Mutational analysis of a nanobody designed against a gamma-butyrobetaine hydroxylase-like domain

The target was a bacterial gamma-butyrobetaine hydroxylase-like N-terminal domain-containing protein.

Target sequence: MQAKSIQRTADGIQIEWQDGHLSVYTAEYLRRACPCAVCKEVPERVTTGFLPAADFSGRKIDILKATPVGWYALQFTFSDGHETGIYSYELLRGICLCAKCRSP

Starting nanobody (numbered sequentially along the chain): DVQLVESGGGLVQAGGSLGLSCAASGTSSHFYLMGWYRQAPGKQREMVATSLSRGYTHYADSAKGRFTISRDNAKNTVYLQMNSLKPEDTAVYYCNYFDPYYHGHGANYWGQGTQVTVSS

Modelled complex:
Amino acid sequence: MQAKSIQRTADGIQIEWQDGHLSVYTAEYLRRACPCAVCKEVPERVTTGFLPAADFSGRKIDILKATPVGWYALQFTFSDGHETGIYSYELLRGICLCAKCRSP
Amino acid sequence: DVQLVESGGGLVQAGGSLGLSCAASGTSSHFYLMGWYRQAPGKQREMVATSLSRGYTHYADSAKGRFTISRDNAKNTVYLQMNSLKPEDTAVYYCNYFDPYYHGHGANYWGQGTQVTVSS
Repeated sequence: MQAKSIQRTADGIQIEWQDGHLSVYTAEYLRRACPCAVCKEVPERVTTGFLPAADFSGRKIDILKATPVGWYALQFTFSDGHETGIYSYELLRGICLCAKCRSP
Repeated sequence: DVQLVESGGGLVQAGGSLGLSCAASGTSSHFYLMGWYRQAPGKQREMVATSLSRGYTHYADSAKGRFTISRDNAKNTVYLQMNSLKPEDTAVYYCNYFDPYYHGHGANYWGQGTQVTVSS
């Protein structure tokens, strides 16, 4: 899977793929889809008695920086300080929400 | 293998409401997308609403303000409440389950579909 261009938008990023497909992602979606080990372990609803929940409700999440990792992935720095996720282009294409990417 | 069980379709007059549900079984994933797509006769399947297991919802423009997706993560079930229905909402509605961290084969599953018919 290869990206032709990657552009920041007001709400996140867009990726034009080598096959001509255009994917649009919000920063919140990408932040919630983070593939890092810590984020994979976080429950869908995080509430603990004495630990603060990871909370994006009511706060806008932005992408502050997107850094290429080799030729196969992006690393994002989010406005909540989170930057540990490595998003392969294969993953990014797979989480595109358009019906074309979900066809049987 | 993931199995999806859909329910809640039917015939309703314009302006009415329907609720759809889709329960997923056979999954052990903690990260997945579940949602609803629809296909009207002669048209391509289109996204209606989708929800990330970690709490994120996305709606097509045609659904915003009228439809609400919700989840019961304990039951691996997603719901679509459809209000203010219009004849152009007539379609087969399909449940989709997608695990992007896949175990070798692509974890993209579709339900059988449920017919929603909105009469004027």

All structures and all effects on binding were computed predictions, and none was measured.

Step 1. The starting design served as the first parent and received H103→N in CDR3, where the histidine had no stable contact with the target. The mutation was predicted to be neutral, and the parent was retained. The asparagine also made no lasting contact, so the exchange of one polar side chain for another probably left the interface undisturbed.

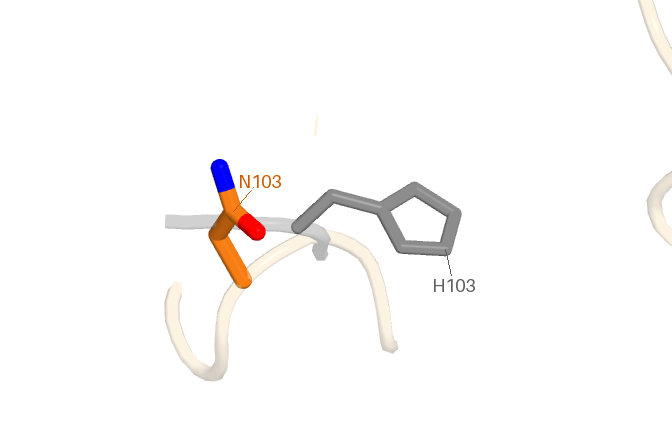
H103→N, with the old side chain in gray and the new one in orange; target residues, blue in the close-ups, were too distant to be drawn here. In every panel, a dashed line is a polar contact in that particular model; the description keeps to bonds found in a majority of the models.

Step 2. Y101→Q replaced a CDR3 tyrosine that donated a hydrogen bond to the backbone of target A33 and lay against target P35, K40 and L91. Computed binding stayed about level, and the mutation was not kept. The glutamine lost the hydrogen bond and only grazed the other residues. Despite its contacts, the tyrosine apparently contributed little that the design could not do without.

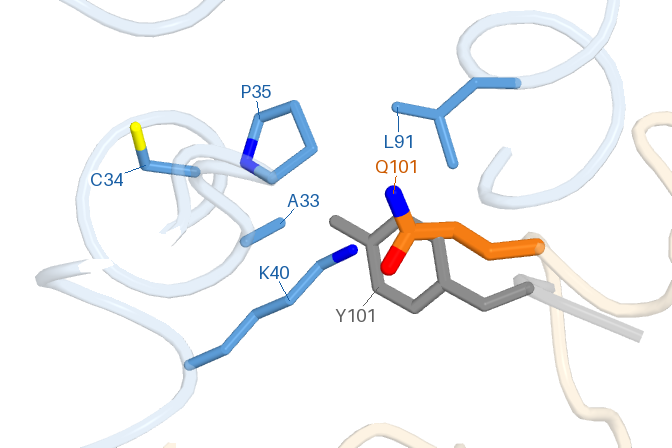
Y101→Q, shown with target A33, C34, P35, K40 and L91.

Step 3. In CDR2, S53→N lengthened a small polar residue that brushed E44 in a target loop. By the score, the variant was neither superior nor inferior, so the parent stood. The asparagine touched target E44 just as lightly, suggesting that its amide added no useful interaction.

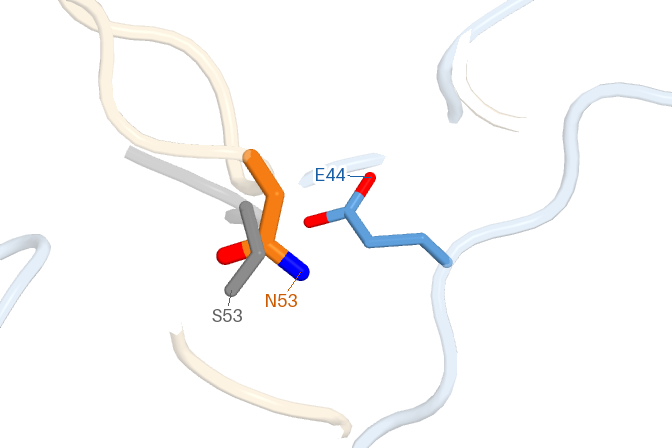
S53→N, shown with target E44.

Step 4. S51→Y placed a large aromatic residue at a CDR2 position where serine had no persistent target contact. The variant was predicted to bind more tightly and became the parent. Y51 formed a hydrogen bond with target E44. Binder Y32 now also packed against and hydrogen-bonded to that glutamate, and framework Y37 gained a hydrogen bond to the backbone of target L97. Tyrosine probably helped by carrying a hydroxyl group far enough to reach the target loop, although the new contacts elsewhere may have shared in the gain.

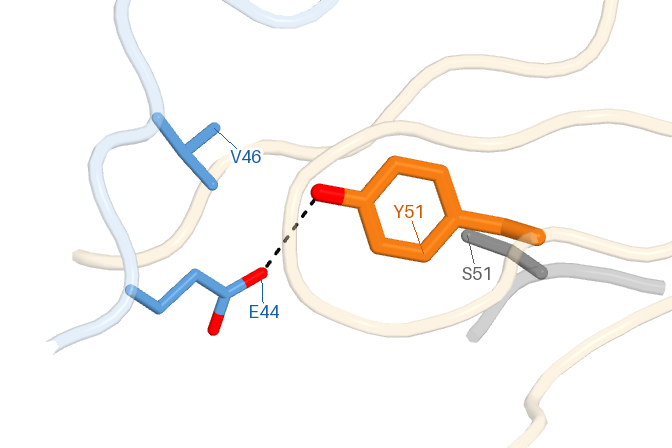
S51→Y, shown with target E44 and V46.

Step 5. The next mutation was Y56→D in CDR2. The tyrosine hydrogen-bonded to T26 on a target strand and rested on E28, Y29 and R32 of the adjoining helix. Computed binding went down sharply, the complex could no longer be modelled reliably, and the variant was discarded. Aspartate is probably too short to cover this helix or reach target T26, and it would bring a negative charge near target E28. Any attraction to target R32 evidently did not compensate.

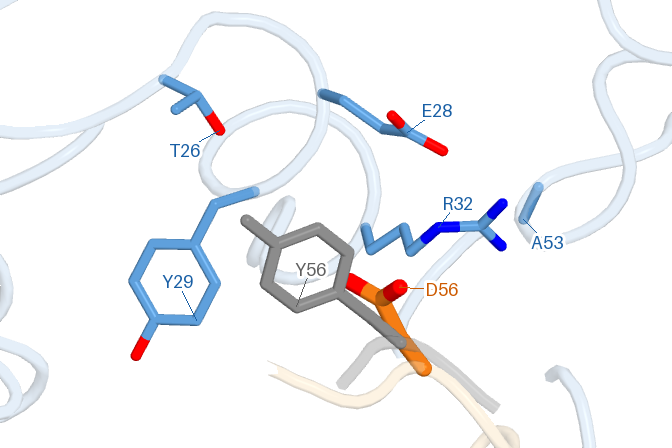
Y56→D, shown with target T26, E28, Y29 and R32.

Step 6. G104→N added a side chain to a CDR3 glycine in slight contact with target E90. The predicted effect was negligible, and the parent was unchanged. The asparagine likewise only skimmed target E90. In this parent the position seemed to have room for a small polar group but nothing to offer it.

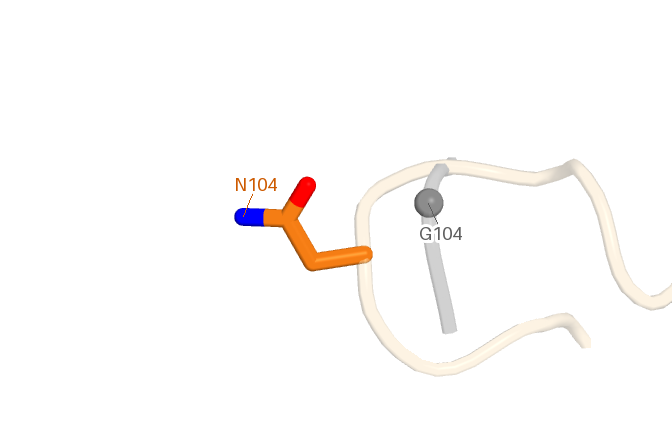
G104→N, with no target residue near enough to be drawn.

Step 7. L52→F was made in CDR2, where the leucine packed against the helical target residues Y29 and R32. Computed binding went up, and the mutation was carried forward with Y51. The phenylalanine kept both contacts and extended to target A33. Nearby, binder R54 gained packing on target R32 and a hydrogen bond to the backbone of target V42. The broader, flat ring probably covered the nonpolar parts of this helix face more completely than leucine had.

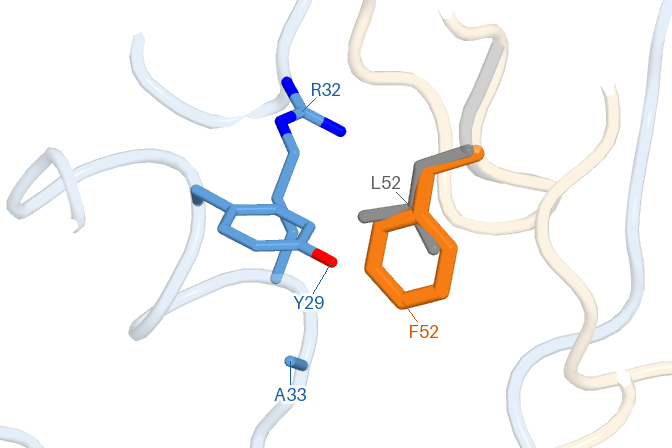
L52→F, shown with target Y29, R32 and A33.

Step 8. H103→N was tested again, now in the parent carrying Y51 and F52, where the CDR3 histidine still lacked a stable partner on the target. It was once more predicted to be neutral and was not adopted. N103 remained out of steady contact. Framework N73 came to lie against target V46, but this brought no evident benefit.

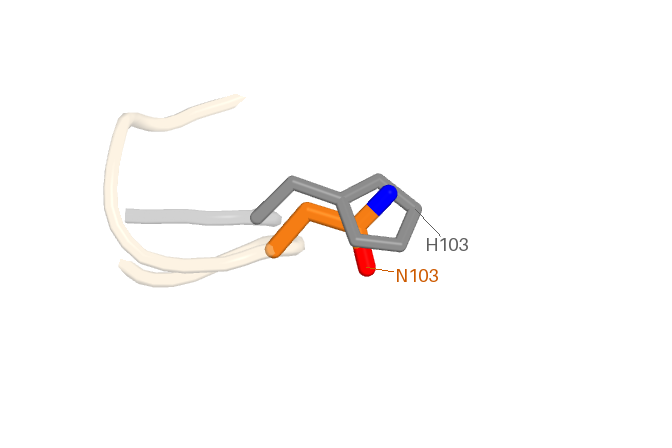
H103→N in the later parent, with no target residue within drawing range.

Step 9. Three CDR3 mutations were combined: P100→F, Y101→D and H103→N. In the parent, P100 packed on target I95, Y101 packed on target K40 and L91, and H103 made no regular contact. The variant was expected to be a stronger binder, and all three mutations entered the parent. F100 lay against target L91 and I95, D101 only grazed target L91, and the backbone of N103 hydrogen-bonded to that of target L91. Binder Y102 took up packing on target P35 and K40, the patch that Y101 had occupied at the start. Meanwhile, binder R54 lost its hold on target V42, and binder N108 lost a hydrogen bond to the backbone of target R102. The gain may have come from a rearrangement of CDR3 as a whole. No single mutation could be credited, and H103→N had been neutral alone.

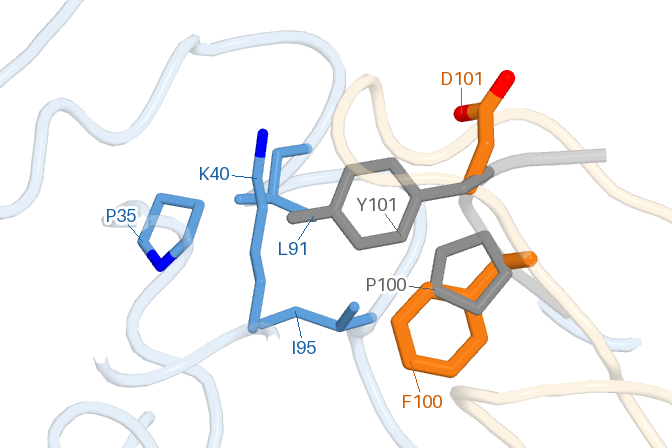
Y101→D and P100→F, shown with target P35, K40, L91 and I95.

Step 10. F31→L and L33→V in CDR1 were introduced together with F52→E in CDR2. Binder F31 lightly touched target A33, L33 packed on target Y29 and L97, and F52 covered target Y29, R32 and A33. The combination was predicted to be strongly deleterious and was rejected. No dependable binding arrangement emerged. Shortening L33 and placing a carboxylate at position 52 could each have weakened the packing around target Y29, but the three effects could not be separated.

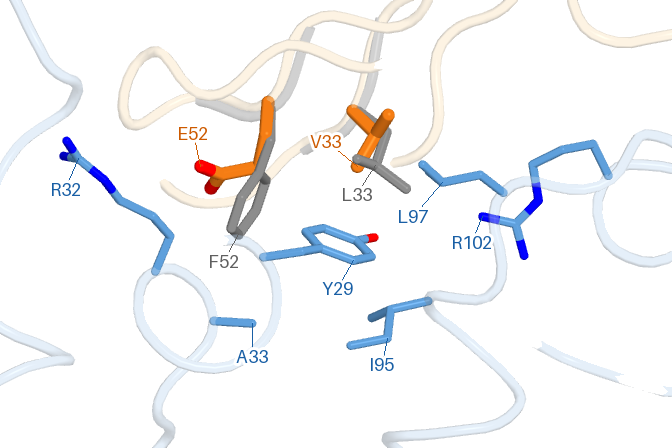
F52→E and L33→V, superposed on the parent's pose, with target Y29, R32, A33, I95, L97 and R102.

Step 11. G55→E was applied to a CDR2 glycine lying at the edge of contact with target E28, R32 and R45. The variant was predicted to bind far more weakly, and the parent was kept. Its position on the target was uncertain, so no new contacts could be assigned. Although the nearby arginines might seem to invite an acid, the site may have lacked room for a side chain, or the loop may have needed a backbone conformation that glycine adopts most easily. Repulsion from target E28 was also possible.

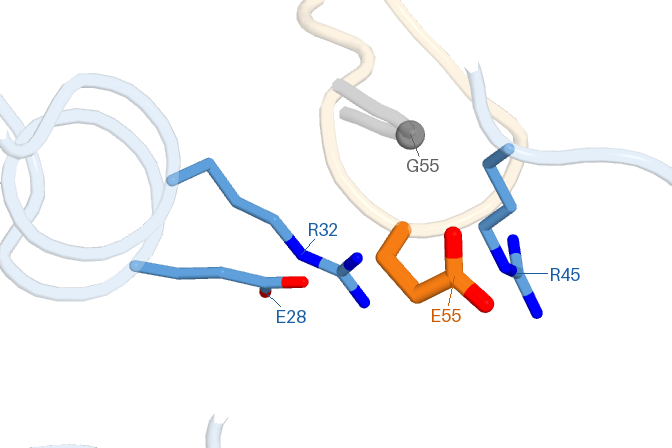
G55→E, superposed on the parent's pose, with target E28, R32 and R45.

Step 12. Two adjacent CDR1 residues were changed, by Y32→H and L33→F. The tyrosine packed against and hydrogen-bonded to target E44, and the leucine sat against target Y29 and L97. This variant was far inferior by the score, gave no trustworthy complex and was dropped. Histidine may have been too short to hold the glutamate, and phenylalanine too bulky for the space that leucine filled. Either change could have accounted for the loss.

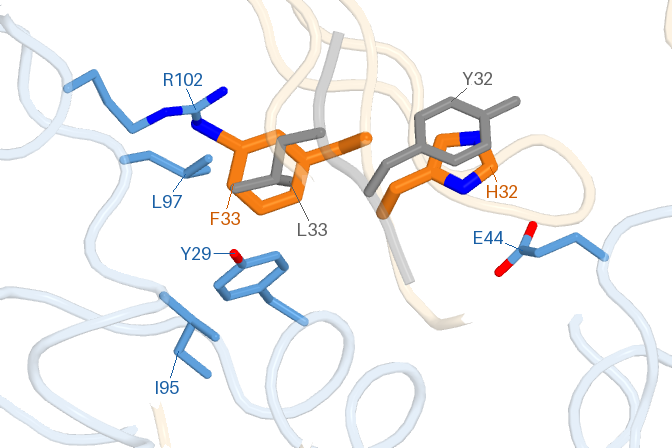
L33→F and Y32→H, shown with target Y29, E44, I95, L97 and R102.

Step 13. Y51→S and F100→P restored two starting residues and were accompanied by T57→I in CDR2. In this parent, Y51 only brushed target E44, T57 had no stable contact, and F100 packed on target L91 and I95. Computed binding fell steeply, with no well-defined pose, and the parent remained in place. Removal of Y51 plausibly contributed, given step 4. However, both serine and proline had been compatible with a modelled complex in the starting design, so their effect may have depended on the surrounding sequence, or I57 may have been responsible.

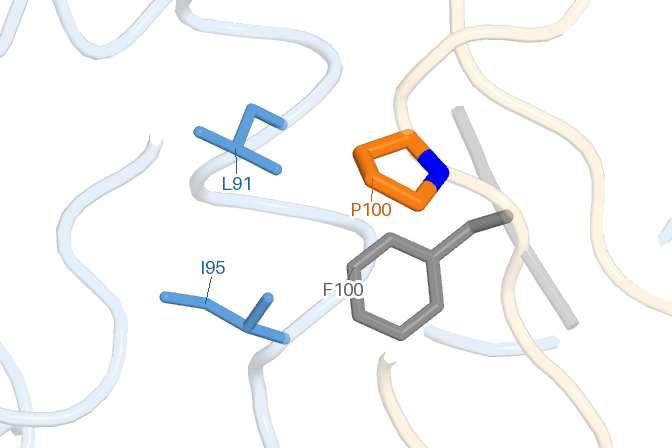
F100→P, shown with target L91 and I95.

Step 14. One mutation was made in each CDR: F31→L, G55→Y and N103→D. Binder F31 was in marginal contact with target A33, as was G55 with target E28, R32 and R45, while N103 shared a backbone hydrogen bond with target L91. The variant was expected to be a much weaker binder and was set aside. It could not be placed on the target with confidence. The loss of glycine at position 55 was a likely cause, in line with step 11, and D103 may also have been repelled by target E90. The role of L31 was unresolved.

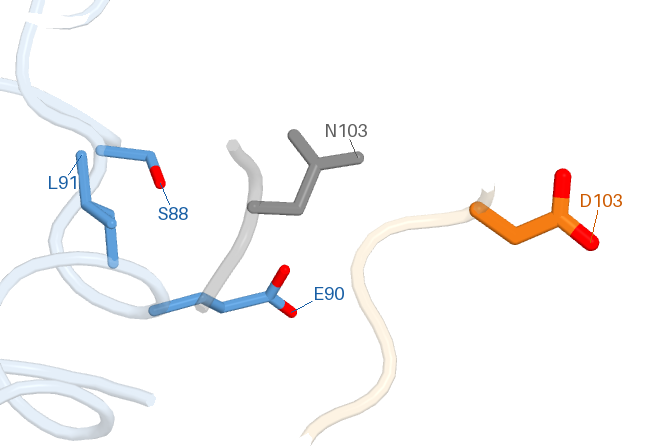
N103→D, superposed on the parent's pose, with target S88, E90 and L91.

Step 15. F100→G and N108→Q were paired in CDR3. The phenylalanine lay against target L91 and I95, and the asparagine against target R102. Together they were predicted to be beneficial, and the variant became the parent. G100 made no steady contact, but binder F31 now packed on target I95. Q108 stayed against target R102 and added a hydrogen bond to the backbone of target C101. In addition, binder Y102 reached target C34, and binder R54 recovered its hydrogen bond to the backbone of target V42. The longer glutamine may have supplied extra reach while glycine let the neighboring residues settle, though neither was tested alone. The ring at position 100 was evidently dispensable in this setting.

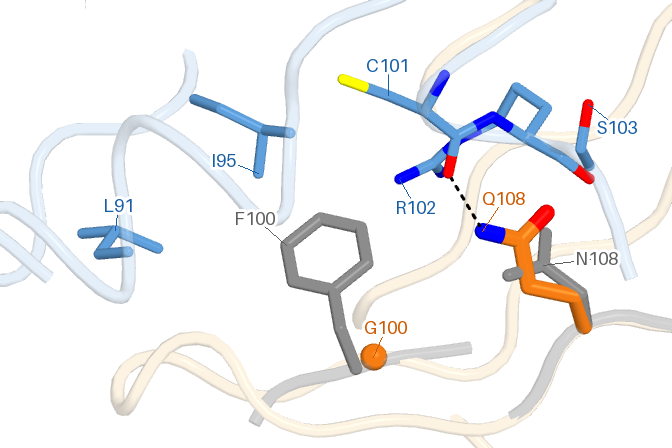
N108→Q and F100→G, shown with target L91, I95, C101, R102 and S103.

Step 16. Y51→N and Y102→R removed a tyrosine from each of CDR2 and CDR3. Y51 now hydrogen-bonded to the backbone of target R45, and Y102 packed on target C34, P35 and K40. Computed binding went down markedly, and neither mutation was kept. Both new residues lacked stable contacts, and binder R54 no longer packed on target R32. New contacts of binder F31 with target A33 and of binder H105 with target E90 did not make up the difference. Asparagine was probably too short to reach the target loop, and arginine poorly suited to a largely nonpolar patch beside a lysine, but their shares of the loss were unknown.

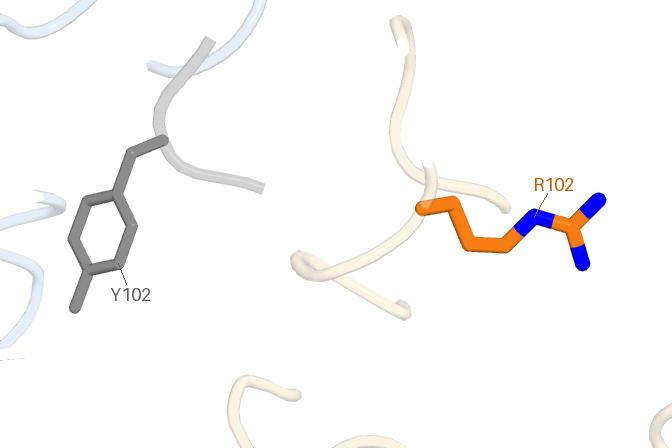
Y102→R, with the parent superposed on the variant's pose and no target residue close enough to be drawn.

Step 17. Y32→W in CDR1 was combined with F52→L and T57→N in CDR2. Binder Y32 held target E44 through packing and a hydrogen bond, F52 covered target Y29, R32 and A33, and T57 had no regular partner. The variant was predicted to bind much more weakly and did not replace the parent. W32 barely reached target E44, L52 packed only on target R32, and N57 made no steady contact. Binder L33 lost target L97. Binder R54 lost its packing on target R32 and its hydrogen bond to target V42, although it gained one to the R32 backbone, and binder H105 gained one to target E90. Loss of the tyrosine hydroxyl and reduced coverage of the helix were both plausible causes, the latter agreeing with step 7.

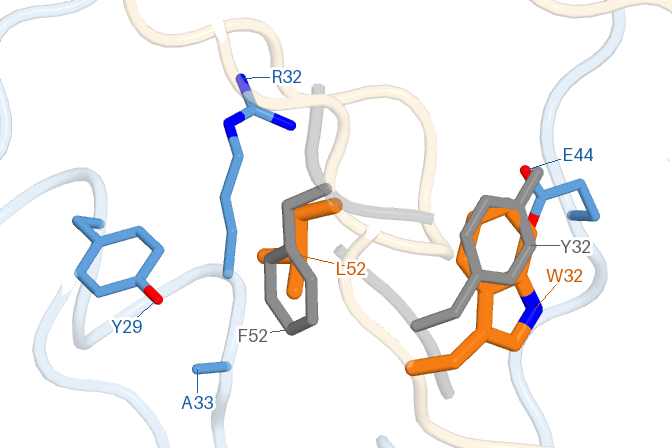
F52→L and Y32→W, shown with target Y29, R32, A33 and E44.

Step 18. G104→P was introduced in CDR3, where the glycine now lay in light contact with target E90, L91 and G94. The mutation was predicted to be highly deleterious and was not retained. The proline packed on target E90 and binder F31 gained target A33, but binder Y102 lost target C34 and framework N73 lost target V46. Since asparagine had been tolerated here in an earlier parent, the likely problem was specific to proline, whose ring restricts the backbone and removes its amide hydrogen.

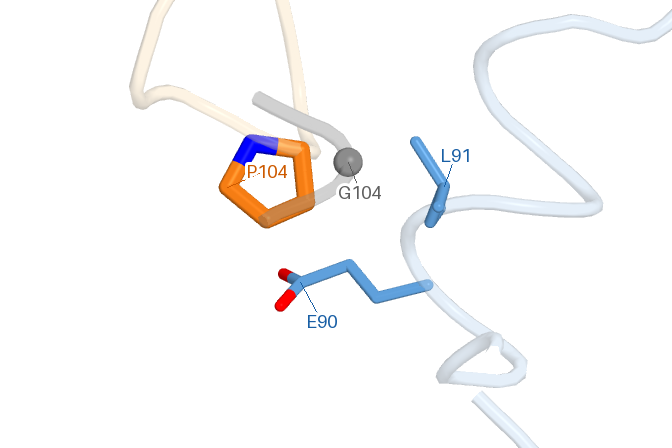
G104→P, shown with target E90 and L91.

Step 19. F52→R exchanged the CDR2 ring lying on target Y29, R32 and A33 for a long, positively charged side chain. The variant was greatly inferior by the score, and the parent was kept. No credible complex was obtained. Arginine would place its charge beside target R32 while giving up the nonpolar cover that phenylalanine, and to a lesser extent leucine, had provided.

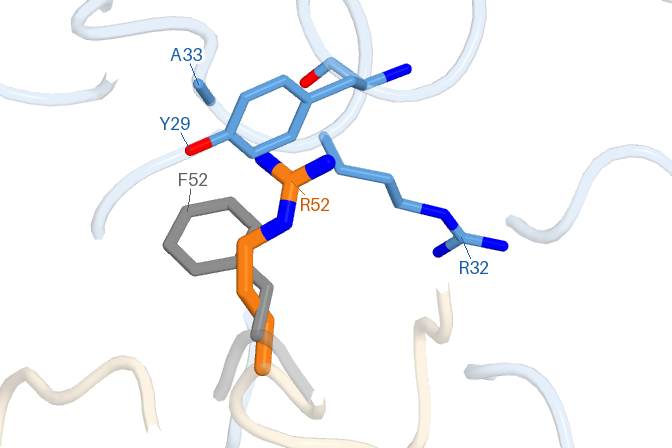
F52→R, superposed on the parent's pose, with target Y29, R32 and A33.

The best design overall was the variant from step 15. It differed from the start by S51→Y, L52→F, P100→G, Y101→D, H103→N and N108→Q, was predicted to bind far more tightly, and had a confidently modelled interface.

Final sequence: DVQLVESGGGLVQAGGSLGLSCAASGTSSHFYLMGWYRQAPGKQREMVATYFSRGYTHYADSAKGRFTISRDNAKNTVYLQMNSLKPEDTAVYYCNYFDGDYNGHGAQYWGQGTQVTVSS

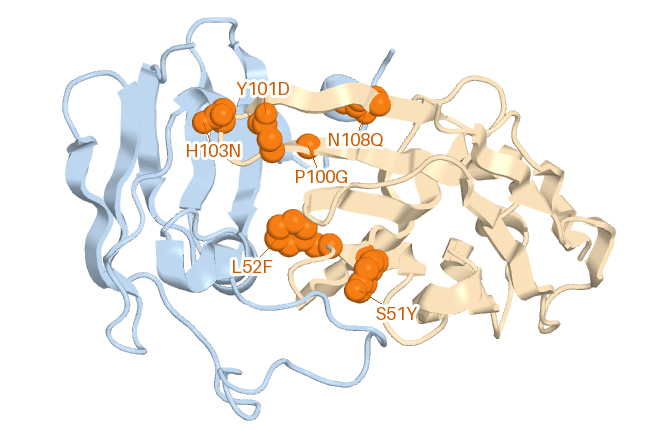
The final complex, with the target in pale blue, the binder in pale orange and the side chains that differed from the start as orange spheres.

The predictions favored aromatic cover for the target helix bearing E28, Y29, R32 and A33. The clearest evidence was for phenylalanine at binder position 52 and tyrosine at 56, which also hydrogen-bonded to target T26, with glycine retained at 55. At the target loop around E44 and R45, they favored the reach and hydroxyl group of tyrosine at binder position 51 and probably at 32. Binder R54 hydrogen-bonded to the backbone of target C39 and V42, and framework R71 formed a salt bridge with target E44, although neither was varied.

Evidence for the rest of the interface came from combined mutations or from contacts alone. It pointed to a medium-sized hydrophobic residue at binder position 33 against target Y29 and L97, and to aromatic residues at 31 against target I95 and at 102 against target C34, P35 and K40. Binder Q108, together with the unvaried Y37, F98 and W110, surrounded target R102. Binder positions 53, 100, 101 and 103 accepted more than one kind of residue in the contexts tested. The predictions argued against charged residues at binder positions 52, 55 and 56, against proline at 104, and against combinations that removed the tyrosines at 32, 51 or 102.